# Sequence changes in a nanobody designed against a GIY-YIG domain protein

The target is a bacterial GIY-YIG domain-containing protein.

Target sequence: MDIFTFGFQEVGEWSLDGQLKSGVRFHLKHLCDERVIYAYRVNDAVKYIGICDNTETTLKNRMERYQSRTGAGTNARIAGLIKECLEKGQKVKILAWKPETSPNFKGLQIDLVKGLENPLIHKIEPEWNIKK

Starting nanobody binder, numbered sequentially like the target: QVQLQESGGGLVQAGGSLRLSCAASGTISGIYYDGWYRQAPGKQREWVAGISDDGKPRYADFVKGRFTISRDNAKNTVFLQMNSLKPEDTAVYYCNRERRRGYRDDDPWGKGTQVTVSS

Predicted starting complex, target first:
């Protein structure tokens, strides 16, 4: 599955950083993106799909929670998996896709960021996501 | 909100075993993933093991087959069987329930249960 055909673009990466308590550091080309779908790609495989919705603000804020392992247990689990990949010499890339303006269905505005999360997870079956 | 309470920690000799319990209370719906985490003094919290609502387990690499996660759905309780304990397993152990993205994601961490492994 070529995730780039949906509209994802490489926007950053994770690396090891022994100066941080977590041992990992992110780098993003764009720091304030809102309302995106993001993915972690390890070498050639998409391992995780996530979203930045109205309540989570920006991609930078989301990456900071993974880096600090704060908030829900998901953040610590995914950060641990990222670190394991990096320790094995694998590359962990950050991808993002900002869907076009919300479509309208019978007068109702559709939130594509929230609405596409589950279909993408079902189609790609990323190893790190909670499965149905 | 689901509230989680950890128990079963204690002091053991290296090579020993402990069984941790995580009792969940409150209303729960949807799809979830229960996990065990640990935090040693001066270190960050790290994921140890998780179990999906269908019972499929997953473990961090450092577990090396020493720990087993399980769930009793009738009691709404998750367990961590810890065998062949080492001094580096000394930490406060926490459980946490992860939810499918799109809801809330700020479930509070509990106080945890202390595991101390002496040499």
């Amino acid at each position: 599955m070529d995730i780039f055909t949906f509209g994802f673009q490489e926007v950053g990466e994770w690396s090891l950083d022994g100066q941080l308590k977590s041992g990992v550091r992110f780098h993003l080309k764009h720091l304030c993106d809102e309302r995106v779908i993001y993915a972690y790609r390890v070498n050639d495989a998409v391992k995780y799909i996530g979203i930045c919705d109205n309540t989570e603000t920006t991609l930078k804020n989301r990456m900071e929670r993974y880096q600090s392992r704060t908030g829900a247990g998901t953040n610590a689990r995914i950060a641990g998996l990222i670190k394991e990949c990096l320790e094995k010499g694998q590359k962990v890339k950050i991808l993002a896709w900002k869907p076009e303006t919300s479509p309208n269905f019978k007068g109702l505005q559709i939130d594509l960021v929230k609405g596409l999360e589950n279909p993408l997870i079902h189609k790609i079956e990323p190893e790190w996501n909670i499965k149905k | 909100q689901v509230q989680l309470q950890e128990s079963g920690g204690g002091l053991v000799q290296a090579g020993g075993s402990l069984r941790l319990s995580c009792a969940a209370s409150g209303t729960i719906s949807g799809i979830y993933y229960d996990g065990w985490y640990r935090q040693a003094p001066g270190k960050q919290r790290e994921w140890v093991a998780g179990i999906s609502d269908d019972g499929k387990p997953r473990y961090a690499d450092f577990v090396k087959g020493r720990f087993t996660i399980s769930r009793d759905n009738a009691k709404n309780t998750v367990f961590l069987q810890m065998n062949s304990l080492k001094p580096e397993d000394t930490a406060v152990y926490y459980c946490n329930r992860e939810r499918r993205r799109g809801y809330r994601d700020d479930d509070p961490w509990g106080k945890g249960t202390q595991v101390t492994v002496s040499s």

All structures and binding effects described here are computed, not measured.

Trial 1. R101T+G102M changes two binder CDR3 residues that only graze target Glu117. The pair is strongly disfavored by the calculation, and the starting design remains the parent sequence. The variant has no reliable binding pose. Such faint contacts do not explain the loss, although replacing glycine may restrict the shapes available to the loop.

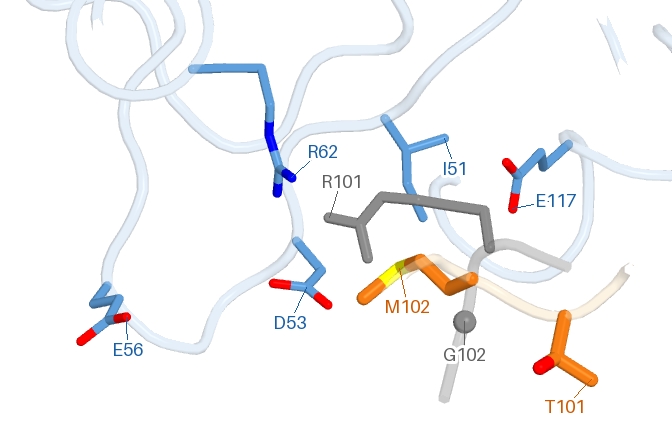
R101T+G102M near target Arg62 and Glu117, with old side chains in gray, new ones in orange and target residues in blue. The close-ups each come from a single predicted structure, whose polar contacts are dashed; a bond that most other predictions lack is treated as absent in the text.

Trial 2. Y33G+N96D+R99K removes the CDR1 tyrosine that rests against target Arg77 and Ile130, and alters two CDR3 residues that brush target Gly73 and Ile130, respectively. The predicted effect is strongly negative, and the changes are dropped. No dependable complex emerges. Lost aromatic packing is a plausible cause, since glycine has no side chain, but the other changes may contribute.

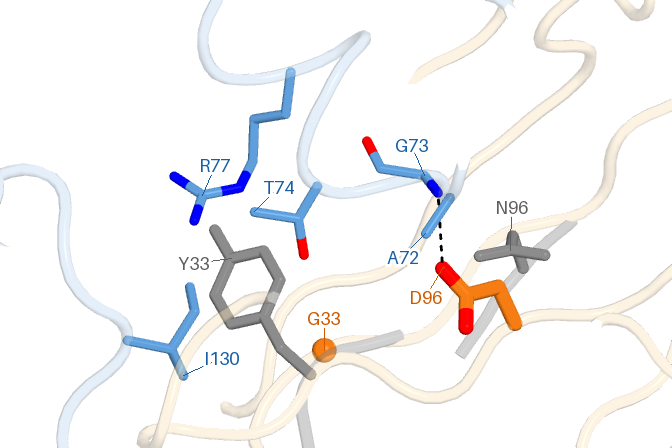
Y33G+N96D with target Gly73, Arg77 and Ile130.

Trial 3. In Y32D+G102S+D105Y, binder Tyr32 and Gly102 start with marginal contacts to target Ile130 and Glu117, while binder Asp105 forms a salt bridge with target Arg65. The combination is predicted to diminish binding sharply and is not kept. The variant cannot be placed with confidence. A bulky ring at 105, a new charge in CDR1 or reduced flexibility at 102 could each be responsible.

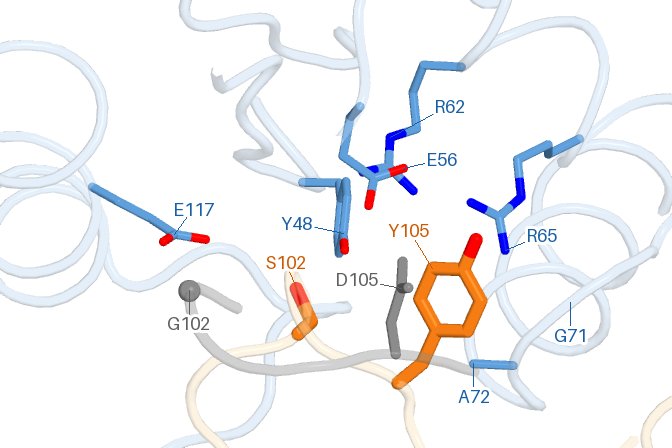
G102S+D105Y overlaid on the parent pose, near target Arg65 and Glu117.

Trial 4. E98M+G102A replaces a CDR3 glutamate that lies against target Gly73, Thr74 and Arg77, hydrogen bonding to the threonine and pairing with the arginine's charge. Binder Gly102 only skims target Glu117. The result is computed to be highly unfavorable, so the parent sequence stands. No pose is well defined. Methionine has similar reach to glutamate but no carboxylate, which probably costs both polar interactions, although its effect is not separated from that of alanine.

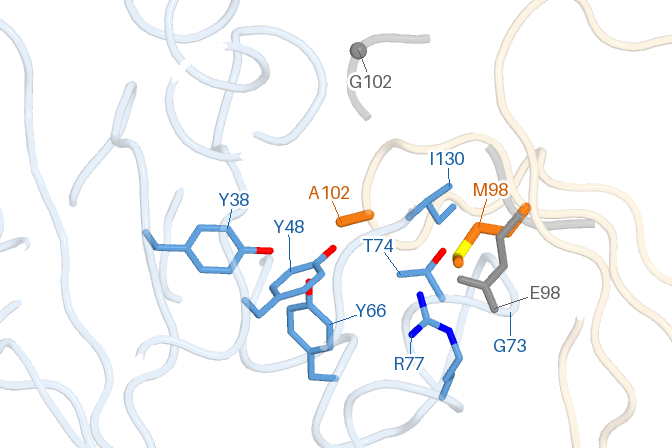
E98M+G102A overlaid on the parent pose, with target Gly73, Thr74 and Arg77.

Trial 5. R100Y+R101Q removes two positive charges from CDR3, where Arg100 lies against target Lys132 and Arg101 scarcely reaches target Glu117. The pair is predicted to be very harmful and is discarded. Its placement on the target is uncertain. A rigid ring may fit poorly where the flexible Arg100 sat, but the contacts do not settle the cause.

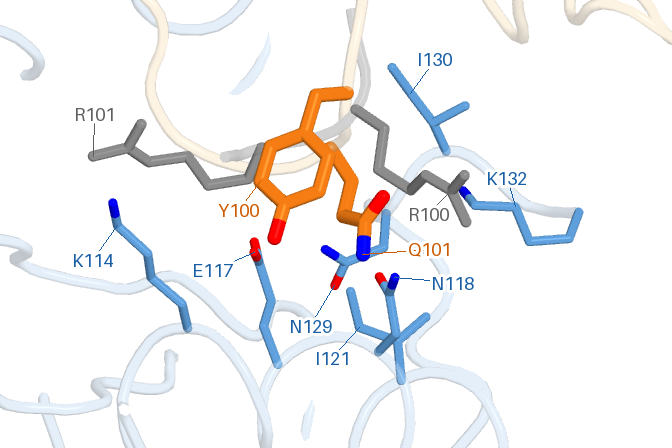
R100Y+R101Q overlaid on the parent pose, near target Glu117 and Lys132.

Trial 6. I31S+R58S shortens CDR1 Ile31, which contacts target Lys132, and CDR2 Arg58, which forms a salt bridge with target Glu127. The pair is favored by the calculation and enters the parent sequence. Ser31 lightly touches target Ile130, Lys131 and Lys132, while Ser58 has no persistent partner. The salt bridge thus appears dispensable. A small polar residue may suit the target's lysine-rich chain end, though the contacts alone do not explain the gain.

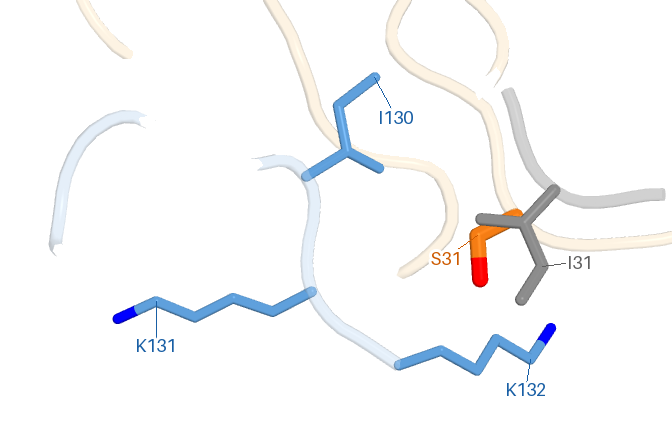
I31S beside target Ile130, Lys131 and Lys132.

Trial 7. Y32A+Y103R replaces two binder tyrosines: Tyr32 grazes target Ile130, and Tyr103 in CDR3 rests on target Ala72. The predicted effect is negative, and neither change is retained. Ala32 has no lasting contact, and Arg103 only brushes Ala72. Reduced packing may account for this, as may an extra positive charge near an arginine-rich part of the target.

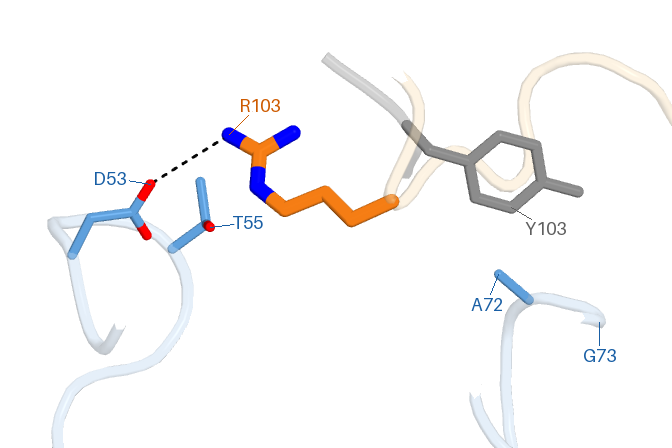
Y103R near target Ala72 and Gly73.

Trial 8. R100L+D105N neutralizes two CDR3 residues. In the current parent sequence, Arg100 lies against target Ile121 and hydrogen bonds to target His122, while Asp105 pairs with target Arg65 but sits near the like-charged target Glu56. The variant is computed to be far less favorable and is set aside. It yields no trustworthy pose. Leucine cannot supply arginine's side-chain hydrogen bonds, which may matter, but the role of Asn105 is unresolved.

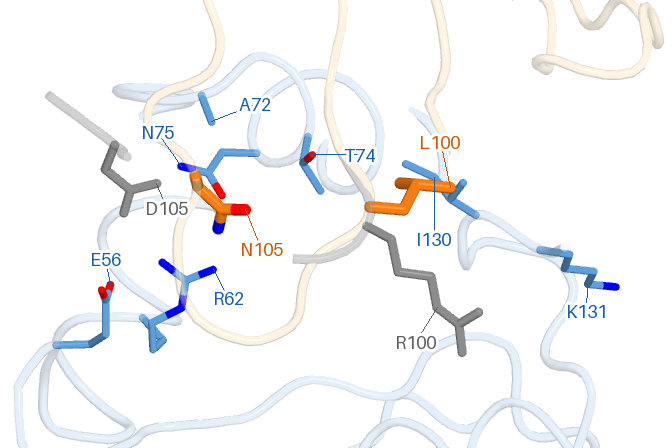
R100L+D105N overlaid on the parent pose, with target Glu56, Arg62 and Ile130.

Trial 9. E98Q+D105S removes the binder carboxylates that pair with target Arg77 and Arg65, respectively. Binding is predicted to diminish greatly, leaving the parent sequence unchanged. The modelled complex is too uncertain for contacts to be assigned. Glutamine preserves glutamate's shape and can still hydrogen bond, so the charge at 98 may be important, although two salt bridges are removed at once.

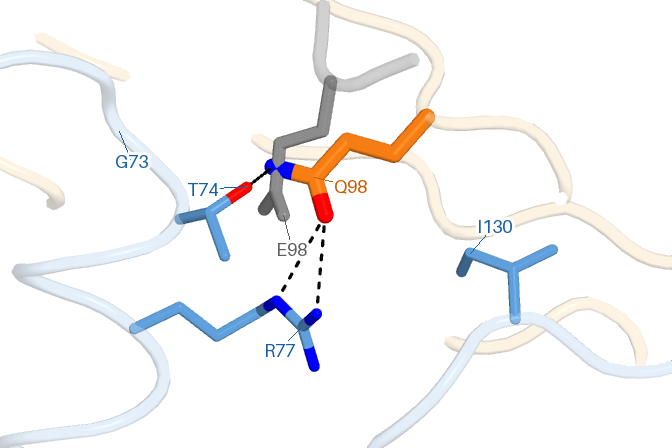
E98Q with target Gly73, Thr74 and Arg77.

Trial 10. Y32F+Y103E+D105Q alters the binder's light contact with target Ile130, its ring on target Ala72, and its aspartate near target Glu56 and Arg65. The set is predicted to boost binding, and all three changes are carried forward. Phe32 still grazes Ile130, Glu103 has no stable partner, and Gln105 brushes Ala72. Binder Arg100 also gains packing against target Lys132. The salt bridge at 105 is therefore not essential in this setting, and relief of repulsion from Glu56 may offset its loss, though no single change can be credited.

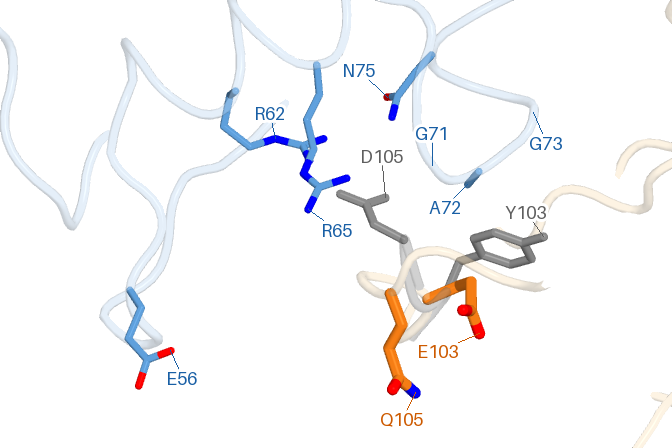
Y103E+D105Q near target Glu56, Arg65 and Ala72.

Trial 11. S31W+E98M+R104I changes binder Ser31, now hydrogen bonded to the backbone of target Lys131, and binder Glu98, which engages target Thr74 and Arg77. Binder Arg104 has no consistent contact. The calculation strongly disfavors the set, which is dropped. No credible pose results. Loss of the Glu98 carboxylate is again a likely factor, possibly compounded by bulk at 31.

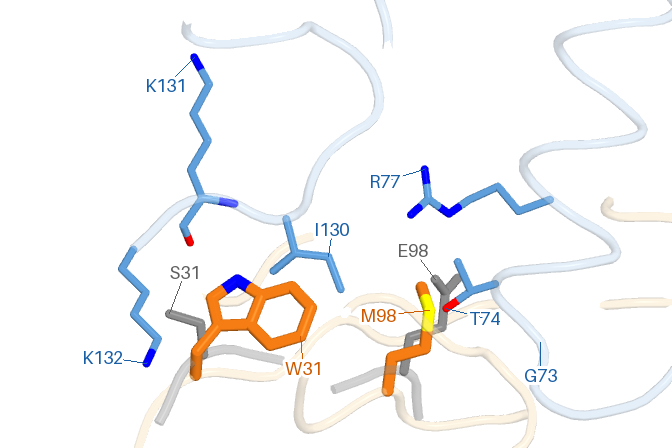
S31W+E98M overlaid on the parent pose, with target Thr74, Arg77 and Lys131.

Trial 12. R99D+R101Y replaces two CDR3 arginines, of which the first skims target Ile130 and the second has no regular partner. The changes are predicted to be harmful and are not adopted. Asp99 still skims Ile130, and Tyr101 grazes target Glu117 and Asn118. Binder Glu103 gains hydrogen bonds to target Tyr38 and Tyr66 and a salt bridge with target Arg62. However, binder Ser31 loses its backbone bond and binder Glu98 its packing against target Arg77. The loop appears to rearrange, with the new contacts failing to compensate.

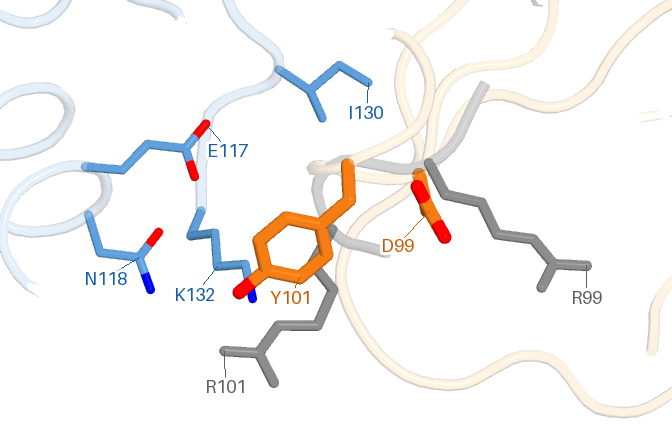
R99D+R101Y near target Glu117, Asn118 and Ile130.

Trial 13. S31W+Y33W enlarges two CDR1 residues, the serine bonded to the backbone of target Lys131 and the tyrosine against target Arg77 and Ile130. The predicted effect is large and negative, so the parent sequence is retained. Trp31 lies against target Lys132, and Trp33 keeps the tyrosine's partners. Elsewhere, binder Asn96 loses a hydrogen bond to the backbone of target Gly73, and binder Glu98 loses packing with Gly73 and Arg77. The larger rings may push CDR3 away from this helix.

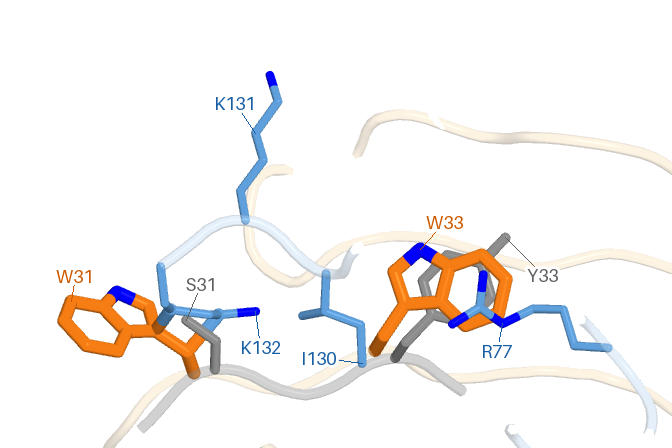
S31W+Y33W with target Arg77, Ile130 and Lys132.

Trial 14. N96T+E98Q alters the binder asparagine bonded to the backbone of target Gly73 and the glutamate held by target Thr74 and Arg77. The pair is computed to be very unfavorable and is rejected. The variant has no clear docking position. Threonine may be too short for the backbone bond and glutamine cannot form a salt bridge, suggesting that polarity alone is insufficient here.

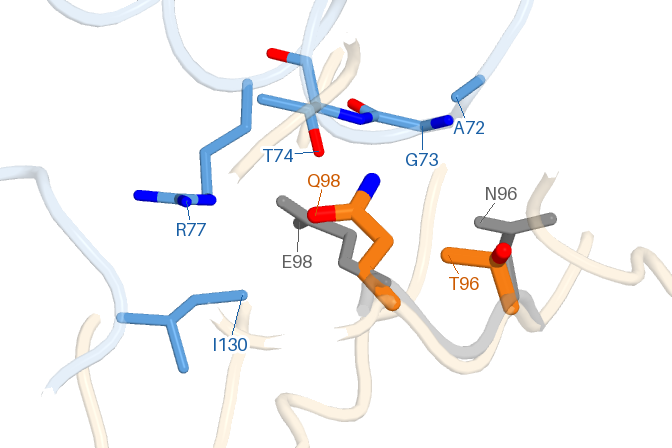
N96T+E98Q overlaid on the parent pose, beside target Gly73, Thr74 and Arg77.

Trial 15. R101G+D106E changes CDR3 Arg101, which lacks a steady partner, and Asp106, which just reaches target Gly71. The pair is predicted to be helpful and joins the parent sequence. Gly101 makes no lasting contact, but Glu106 forms a salt bridge with target Arg65. Binder Glu103 gains a hydrogen bond to target Tyr48 and packing against target Tyr66, although it approaches the like-charged target Glu117, and binder Arg100 loses its packing with target Lys132. Glutamate's extra reach and glycine's flexibility may together let the loop settle more closely.

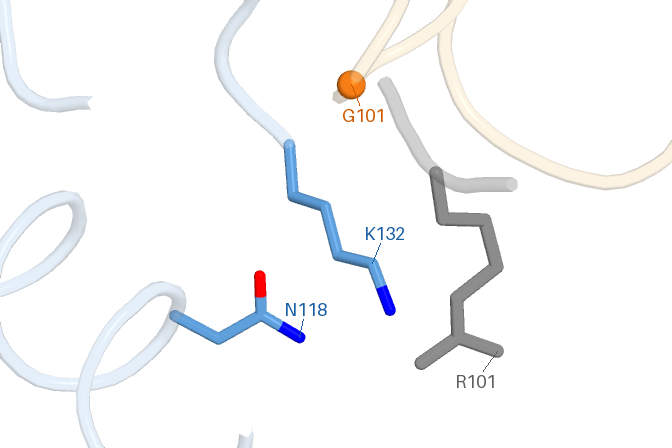
R101G near target Asn118 and Lys132.

Trial 16. E103W+R104M replaces two charged CDR3 residues. Glu103 sits against target Tyr48, Tyr66 and Thr74, while Arg104 now lies along target Ile51 and Arg62 and forms salt bridges with target Asp53 and Glu117. The variant is heavily disfavored by the calculation and is not kept. Trp103 rests on Ile51 and Arg62, and Met104 only brushes target Asp53 and Asn54. Hydrophobic bulk apparently cannot replace the Tyr48 hydrogen bond and the two salt bridges.

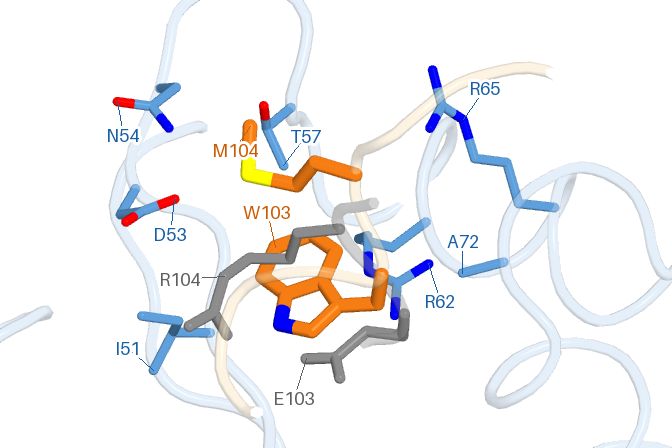
E103W+R104M with target Ile51, Asp53, Asn54 and Arg62.

The best design overall comes from trial 15 and carries I31S+Y32F+R58S+R101G+Y103E+D105Q+D106E. It is computed to be far more favorable than the starting design, and its interface is predicted with confidence.

Final sequence: QVQLQESGGGLVQAGGSLRLSCAASGTISGSFYDGWYRQAPGKQREWVAGISDDGKPSYADFVKGRFTISRDNAKNTVFLQMNSLKPEDTAVYYCNRERRGGERQEDPWGKGTQVTVSS

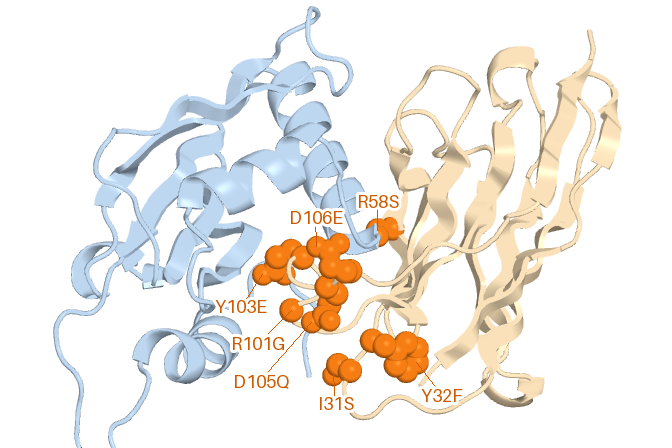
The final complex, with the target in pale blue, the binder in pale orange and side chains that differ from the start as orange spheres.

The predictions favor a binder that holds the target helix around Gly73 to Arg77 with an amide at 96, a carboxylate at 98 and a tyrosine at 33. Every variant lacking Glu98 fares much worse, although each also carries other changes. Binder framework residues Tyr37, Trp47 and Trp109 add aromatic packing on this helix, Gln44 and Arg45 hydrogen bond around target Ser68 and Arg69, and Asp61 pairs with target Lys88. These framework positions are untested.

Further along CDR3, the calculation favors long polar side chains: Arg100 toward target Asn118 and Ile121, Glu103 toward target Tyr48, Arg104 between target Asp53 and Glu117, and Glu106 toward target Arg65. The favored design also has a small serine at 31 and glycines at 101 and 102, and does without the original salt bridges at 58 and 105. With the caution that no change is tested alone, the predictions argue against neutralizing Glu98, replacing Gly102, crowding CDR1 with tryptophan, or exchanging the charged residues at 100, 103 and 104 for hydrophobic ones.